Interviewer: The target is an NlpC/P60 domain-containing protein from Emticicia: MISVSSCKILRSKAPENTPIRENIYTKKIISTARNYTGVPYKSGGNDEKGLDCSGLLCLTFKEIGVKLPRISWQQAEYFPAINLPNIQKGDLVFFVTVGKNISHSGIVTEVKNENDIRFIHASSSKGVIEDNMMTNYWKSRFAKVCRPQYTDLAKQ

The starting minibinder is: QESEQEYVQRIVDLAKKLIKLLRNPKDVARLMKVLYKADENGEDVEKVIEKFMKELEEEGSDEEPEESDEFDGMLDEAIQLVEMIAYKQAQ

The two are predicted to dock like this:
Amino acid sequence: MISVSSCKILRSKAPENTPIRENIYTKKIISTARNYTGVPYKSGGNDEKGLDCSGLLCLTFKEIGVKLPRISWQQAEYFPAINLPNIQKGDLVFFVTVGKNISHSGIVTEVKNENDIRFIHASSSKGVIEDNMMTNYWKSRFAKVCRPQYTDLAKQ
Amino acid sequence: QESEQEYVQRIVDLAKKLIKLLRNPKDVARLMKVLYKADENGEDVEKVIEKFMKELEEEGSDEEPEESDEFDGMLDEAIQLVEMIAYKQAQ
């Protein structure tokens, strides 16, 4: 008489938001940007002695051999746009803070939940810091999310 | 002789000093209004900032500065507006 206790394969009840596998370039740009934490704001700054918002992106992406445009609104056109609900770490975020055009930028470092999405940027008053882009201030100025594409780096 | 970039950074540094005197969103809003008017009228942004700083010091508030992410964003915006105006005036 065969008595087999079936081991029921328990499908994970984890939500479909299982973390997307992080690629090595995403890890590299986030760690590089975080190395600049505390660097003071400098208008036109593009090195570890002083950075502006778009300079931080330029300096960070230079580490992986990607030369971004120098101005934040140009950076916003460099990679494909994505819908905000699909935001993930490593995405670039852009805001209109002054004037009519995109005037501020950063790199998403963590997506905790729909109300707490961290990005690293060069704050003009505080230097390079991580903030929550879902506060009323940043949320109301949000313009665009773009996703870096790394597929062509091996062909260079 | 002062280059365009040296001028802009000096004005940004002045704005950084100014924001340390701001205590609340109402004062930041007043500053922003003055700065937009100065931009529209071509007023020397350095003199506008110095005048505003003097007015704040004469008012002499004991109010504790607000500490919030929202207020910090407003301070950043004020500096960014000063920077934008300074680039325009350096040309």
């Amino acid at each position: 008489m065969i008595s087999v206790s079936s081991c029921k394969i328990l499908r994970s009840k984890a939500p479909e938001n299982t973390p997307i596998r992080e690629n090595i370039y995403t890890k590299k740009i986030i760690s590089t940007a975080r190395n600049y934490t505390g660097v003071p704001y400098k208008s036109g700054g593009n090195d570890e002695k002083g950075l502006d918002c778009s300079g931080l992106l330029c300096l960070t992406f230079k580490e992986i051999g990607v030369k971004l445009p120098r101005i934040s609104w140009q950076q916003a056109e460099y990679f494909p746009a994505i819908n905000l609900p699909n935001i993930q770490k490593g995405d670039l975020v852009f805001f209109v803070t002054v004037g009519k055009n995109i005037s501020h930028s950063g790199i998403v470092t963590e997506v905790k939940n729909e109300n707490d999405i961290r990005f690293i940027h060069a704050s003009s008053s505080k230097g390079v810091i991580e903030d929550n882009m879902m506060t009323n201030y940043w949320k109301s100025r949000f313009a665009k999310v773009c996703r870096p594409q790394y597929t062509d780096l091996a062909k260079q | 002789q002062e280059s365009e970039q040296e001028y802009v950074q000096r004005i940004v540094d002045l704005a950084k000093k100014l924001i340390k005197l701001l205590r609340n969103p109402k004062d930041v809003a007043r500053l922003m209004k003055v700065l937009y008017k100065a931009d529209e009228n071509g007023e020397d942004v350095e003199k506008v900032i110095e005048k505003f700083m003097k007015e704040l010091e004469e008012e002499g508030s004991d109010e504790e500065p607000e500490e919030s992410d929202e207020f910090d964003g407003m301070l950043d915006e004020a500096i960014q507006l000063v920077e934008m105006i300074a680039y325009k005036q350096a040309q």

Designer: Every structure and every effect on binding here comes from computation, not measurement.

Interviewer: What does Y87R do to the binder?

Designer: Predicted affinity rises, and this variant becomes the working design. Tyr87, on helix 4, hydrogen-bonds to the target's Ser43, and arginine keeps that bond. Its positive charge may suit a site close to the target's Asp52, though no new contact accounts for the gain.

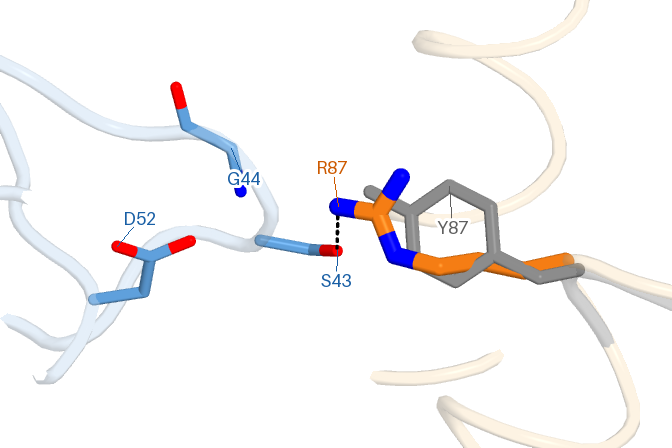
Y87R near the target's Ser43, Gly44 and Asp52, with the old side chain gray, the new one orange and target residues blue. In every panel, a dashed line is a polar contact in that particular model; the text goes by what most predictions agree on, which may be fewer bonds.

Interviewer: And E83Y, one turn back along that helix?

Designer: The modelled interaction gets much weaker, so Glu83 stays. The glutamate hydrogen-bonds to and packs against the target's Tyr41 and Ser43. With tyrosine, the binder finds no reliable placement, perhaps because a ring fits that loop poorly.

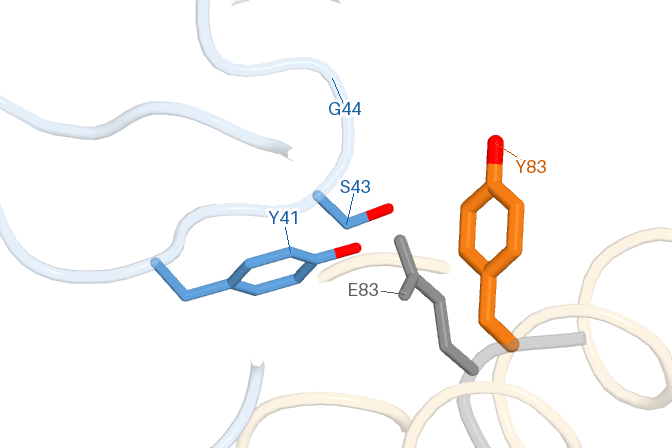
E83Y beside the target's Tyr41, Ser43 and Gly44.

Interviewer: What about Y36A/D69W/M84F?

Designer: Predicted affinity falls sharply, and the set is dropped. Position 36, on helix 2, makes no lasting contact either way. Trp69 keeps the aspartate's packing against the target's Thr135 and adds Asn132, while Phe84 loses the methionine's faint contact with Val98. The binder's Glu77 also loses its hydrogen bond to Tyr137, and its Gln80 stops packing against Val98. Those losses may outweigh the added contact, but no single mutation can be blamed.

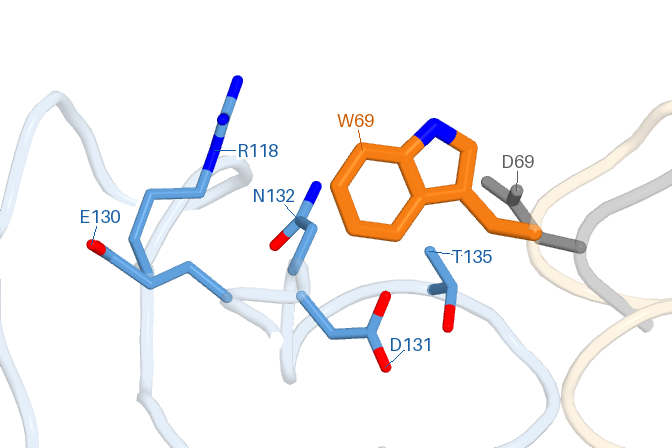
D69W with the target's Arg118, Glu130, Asp131, Asn132 and Thr135.

Interviewer: How does Q5S/V8Q/E70Y fare?

Designer: Predicted affinity is essentially unchanged, and the working design stays. On helix 1, Ser5 gives up a light contact with the target's Ser43 and Gly44, while Gln8 grazes Ser43 as valine does. Tyr70 trades the glutamate's hydrogen bond to the Tyr137 backbone for one to Arg141, and packs against Asn136 as well as Tyr137. The exchanges may simply balance.

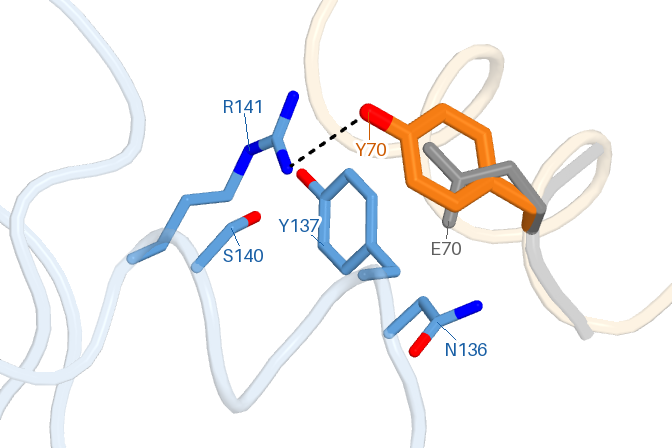
E70Y among the target's Asn136, Tyr137, Ser140 and Arg141.

Interviewer: What happens with G73Y/E77M?

Designer: That variant is predicted to bind far worse and is discarded. Gly73's backbone hydrogen-bonds to the target's Tyr137. Glu77 bonds to the same tyrosine, packs against Thr97 and forms a salt bridge with Arg141. The variant has no dependable binding geometry. A ring could crowd the close approach that glycine allows, and methionine cannot form a salt bridge, so either might be responsible.

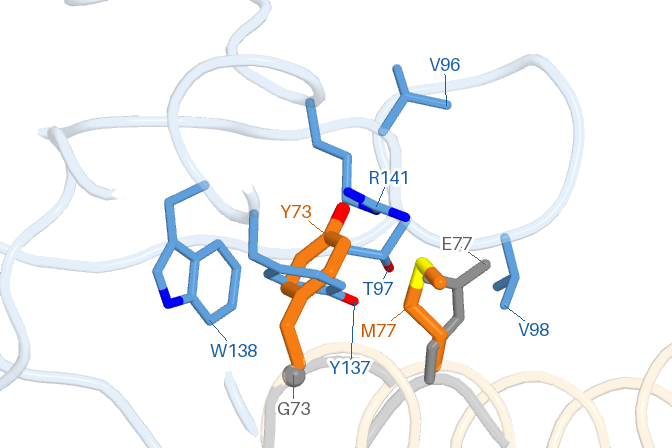
G73Y/E77M laid onto the earlier design's pose, with the target's Val96, Thr97, Val98, Tyr137, Trp138 and Arg141.

Interviewer: And K16Y/E70S/E77A?

Designer: Predicted affinity decreases greatly, so none is kept. Lys16, on helix 1, hydrogen-bonds to the backbone of the target's Tyr41, while Glu70 and Glu77 both engage Tyr137. With all of them replaced, the complex cannot be modelled with confidence. Losing Glu77's charge is a plausible cause shared with the previous variant, though neither isolates it.

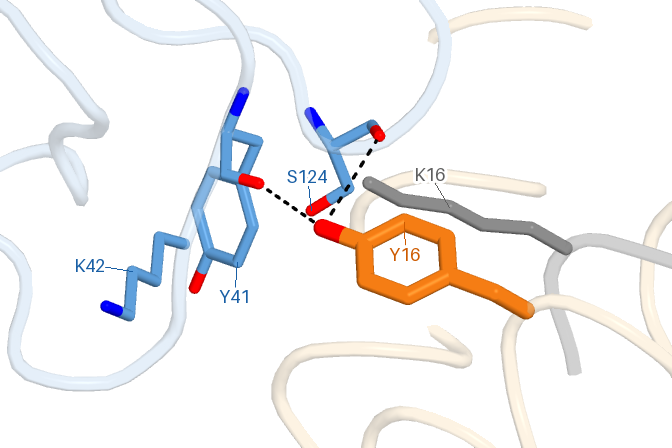
K16Y near the target's Tyr41, Lys42 and Ser124.

Interviewer: What does G73I/I79N give?

Designer: It is expected to be a much weaker binder and is set aside. Ile79 packs against the target's Ser124 and Ser125, and polar asparagine may cover that loop less well. Isoleucine at 73 adds branched bulk where the backbone meets Tyr137. The variant's placement is uncertain, so both explanations are inferences.

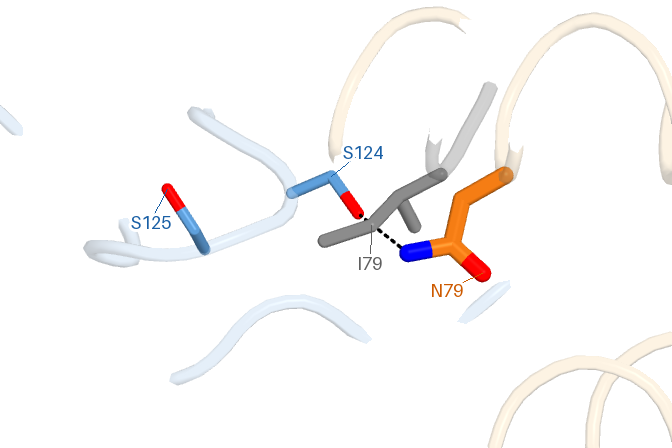
I79N beside the target's Ser124 and Ser125.

Interviewer: How about M74Q/D76T?

Designer: The modelled interaction gets far weaker, and both original residues stay. Met74 only brushes the target's Tyr137, but Asp76 hydrogen-bonds along Ser123, Ser124 and Ser125. A carboxylate is well suited to gathering hydroxyl and backbone donors, which neutral threonine probably cannot match. No trustworthy arrangement emerges to show what replaces those bonds.

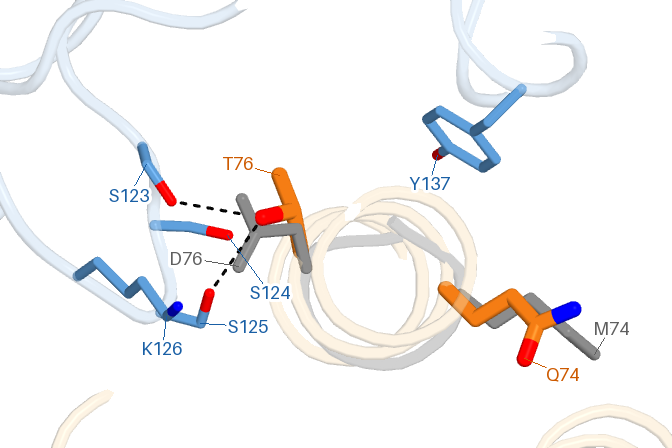
M74Q/D76T with the target's Ser123, Ser124, Ser125, Lys126 and Tyr137.

Interviewer: And D76S by itself?

Designer: Predicted affinity falls steeply, so Asp76 remains. Serine hydrogen-bonds to the target's Ser124 but loses Ser123 and Ser125, and the binder's Asp69 no longer packs against Thr135. This isolates position 76, and suggests that a small hydroxyl cannot replace the aspartate's reach and charge.

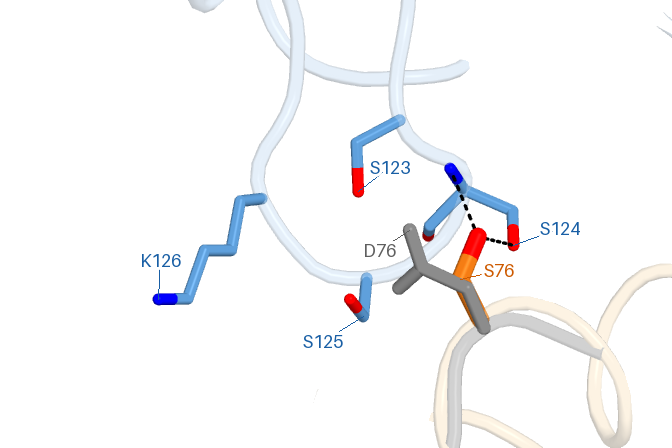
D76S against the target's Ser123, Ser124, Ser125 and Lys126.

Interviewer: On helix 1, what does Q9N/K16Q do?

Designer: Predicted affinity increases, and both mutations join the working design. The shorter Asn9 still packs against the target's Lys42 but loses the glutamine's bond to the Ser43 backbone. Gln16 bonds to the backbone of Ser124 instead of Tyr41, and the binder's Val12 now packs against Tyr41. The helix may settle more snugly, though the credit belongs to the pair.

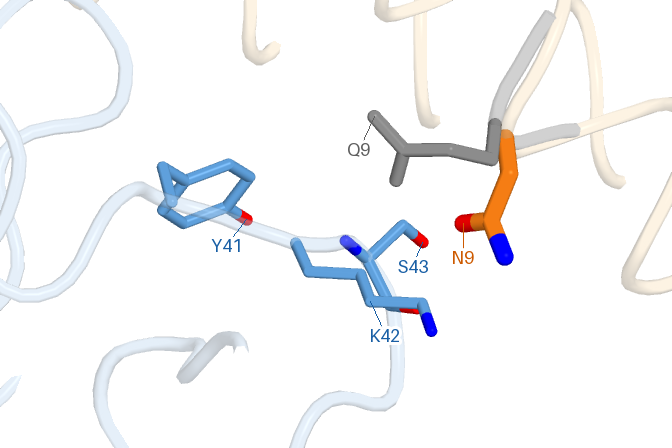
Q9N near the target's Tyr41, Lys42 and Ser43.

Interviewer: What about E83H?

Designer: This variant is predicted to bind much worse and is not retained. Histidine keeps the hydrogen bonds to the target's Tyr41 and Ser43 but stops packing against Tyr41. The binder's Gln80 gains contacts with Tyr41 and Ser124 while losing its bond to Thr97, and Glu77 loses its bond to Tyr137. As with tyrosine, a ring at 83 seems to disturb the fit.

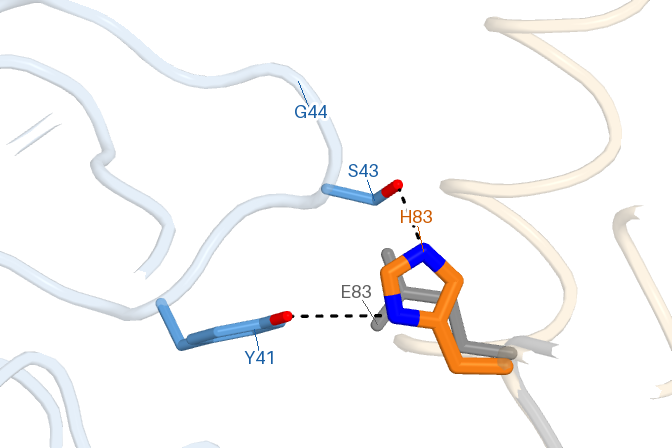
E83H beside the target's Tyr41, Ser43 and Gly44.

Interviewer: How does S3T/L14G/L75I compare?

Designer: The modelled interaction is about as strong as before, and the set is not adopted. Position 3, in a loop, and position 14, on helix 1, make no consistent target contact before or after. Ile75 adds only a glancing touch on the target's Ser125, so little changes at the interface.

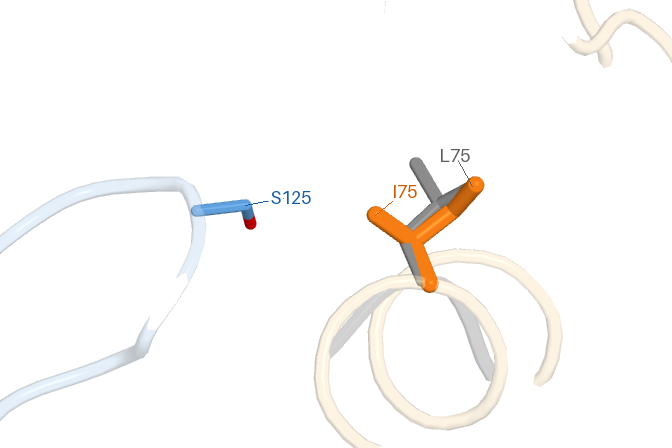
L75I near the target's Ser125.

Interviewer: And A29K/M74L/L75I?

Designer: It is expected to be a stronger binder and becomes the working design. Position 29, on helix 2, stays clear of the target. Leu74 lightly touches the target's Arg141 as well as Tyr137, and Ile75 again grazes Ser125. The binder's Met84 now packs against Val98, while Glu70 loses Tyr137 and Asp72 stops packing against Lys126. Helix 4 may shift subtly, but these mixed changes don't clearly explain the gain.

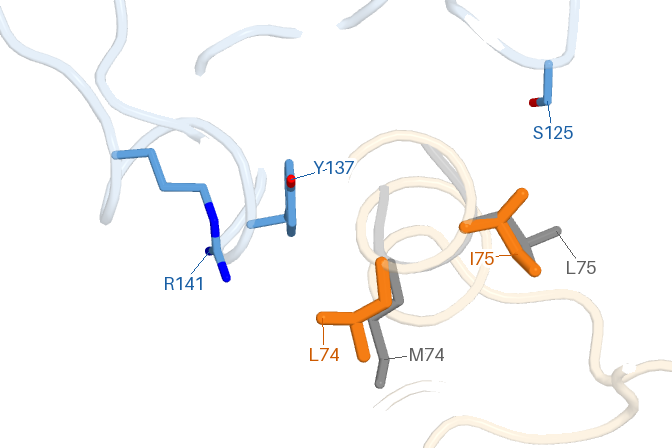
M74L/L75I with the target's Ser125, Tyr137 and Arg141.

Interviewer: What comes of D76N/Q80R?

Designer: Predicted affinity decreases sharply, and the pair is dropped. Asparagine keeps Asp76's shape but removes its charge at the target's serines. Gln80 hydrogen-bonds to the target's Thr97 and His104 and packs against Val98, where arginine may be too long. The variant has no convincing docked position, and the two effects cannot be separated.

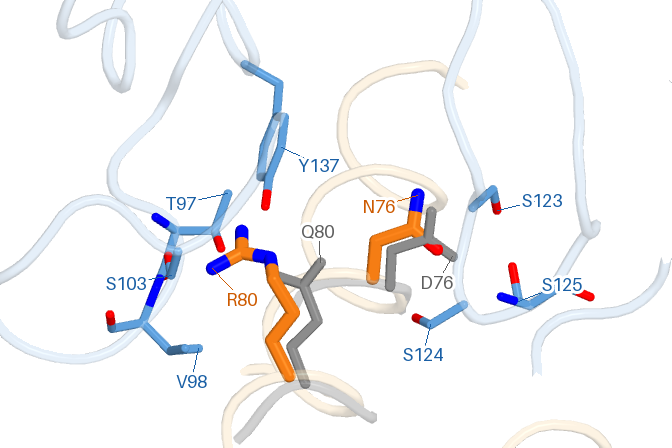
D76N/Q80R laid onto the earlier design's pose, with the target's Thr97, Val98, Ser103, Ser123, Ser124, Ser125 and Tyr137.

Interviewer: And G73V alone?

Designer: The modelled interaction gets weaker, so Gly73 stays. Valine packs against the target's Tyr137, but the backbone hydrogen bond disappears. The binder's Asp72 regains packing against Lys126, while its Asn9, Asp69 and Glu77 lose theirs against Lys42, Thr135 and Thr97, respectively. A side chain here probably props the helix away, which also fits the tyrosine and isoleucine variants.

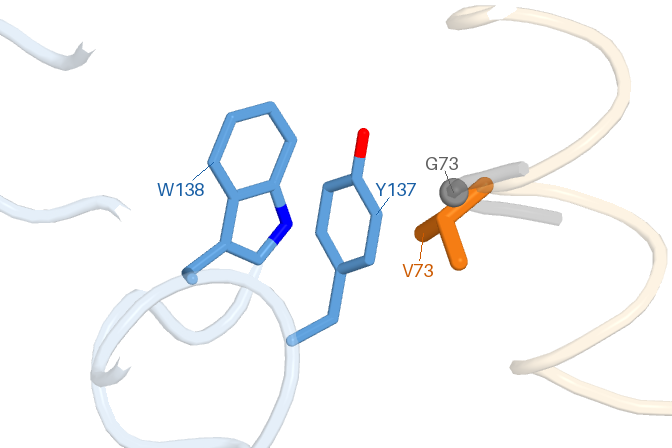
G73V beside the target's Tyr137 and Trp138.

Interviewer: What does V12I/I79T do?

Designer: Predicted affinity falls a long way, and neither is kept. Ile12 packs against the target's Ser43 instead of Tyr41, and Thr79 holds Ser124 but loses Ser125. The binder's Asn9 gains a bond to the Ser43 backbone and its Ile19 reaches Ser125, evidently without compensating. Both variants with a polar residue at 79 fare badly, but each carries another mutation.

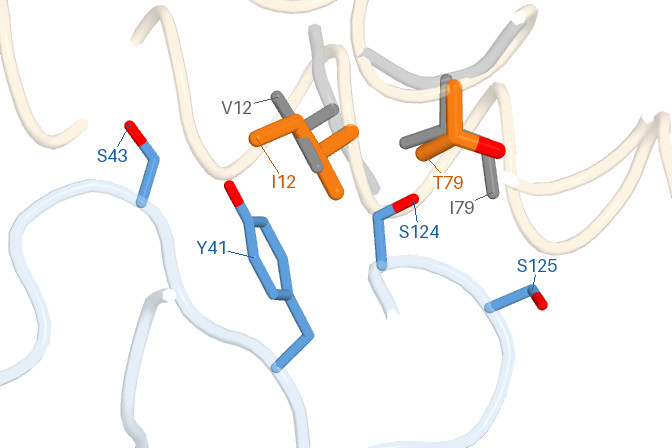
V12I/I79T with the target's Tyr41, Ser43, Ser124 and Ser125.

Interviewer: Which design is best overall?

Designer: The one carrying Q9N/K16Q/A29K/M74L/L75I/Y87R. It is predicted to bind far better than the start, with a confidently modelled interface: QESEQEYVNRIVDLAQKLIKLLRNPKDVKRLMKVLYKADENGEDVEKVIEKFMKELEEEGSDEEPEESDEFDGLIDEAIQLVEMIARKQAQ

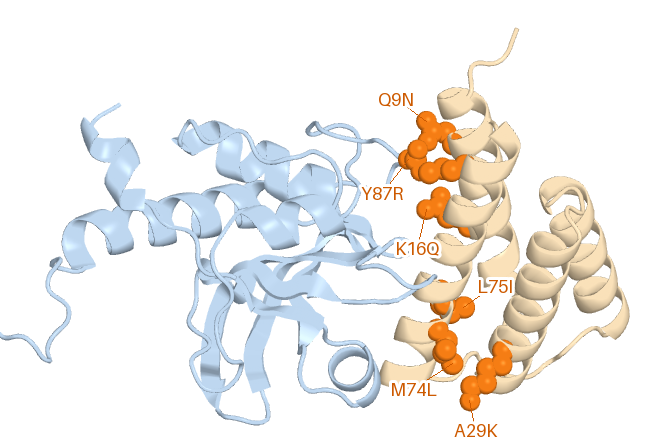
The whole final complex, with the target pale blue, the binder pale orange and side chains that differ from the start as orange spheres.

Interviewer: So what does this target want from a binder?

Designer: The predictions favor a largely polar face on helix 4. Single mutations support glycine at 73 against the target's Tyr137, aspartate at 76 against Ser123 through Ser125, glutamate at 83 against Tyr41 and Ser43, and arginine at 87 by Ser43. Combined mutations suggest, less firmly, keeping Glu77 for the target's Arg141 and Tyr137, Gln80 for Thr97 and His104, and hydrophobic Ile79 over the serine loop. On helix 1, they favor Asn9 and Gln16 together, with Val12 resting on the target's Tyr41.

The predictions argue against adding a side chain at 73, putting rings at 83, or removing the carboxylate at 76 and probably 77. The modelled gains come from changes around these central residues that leave their hydrogen bonds intact.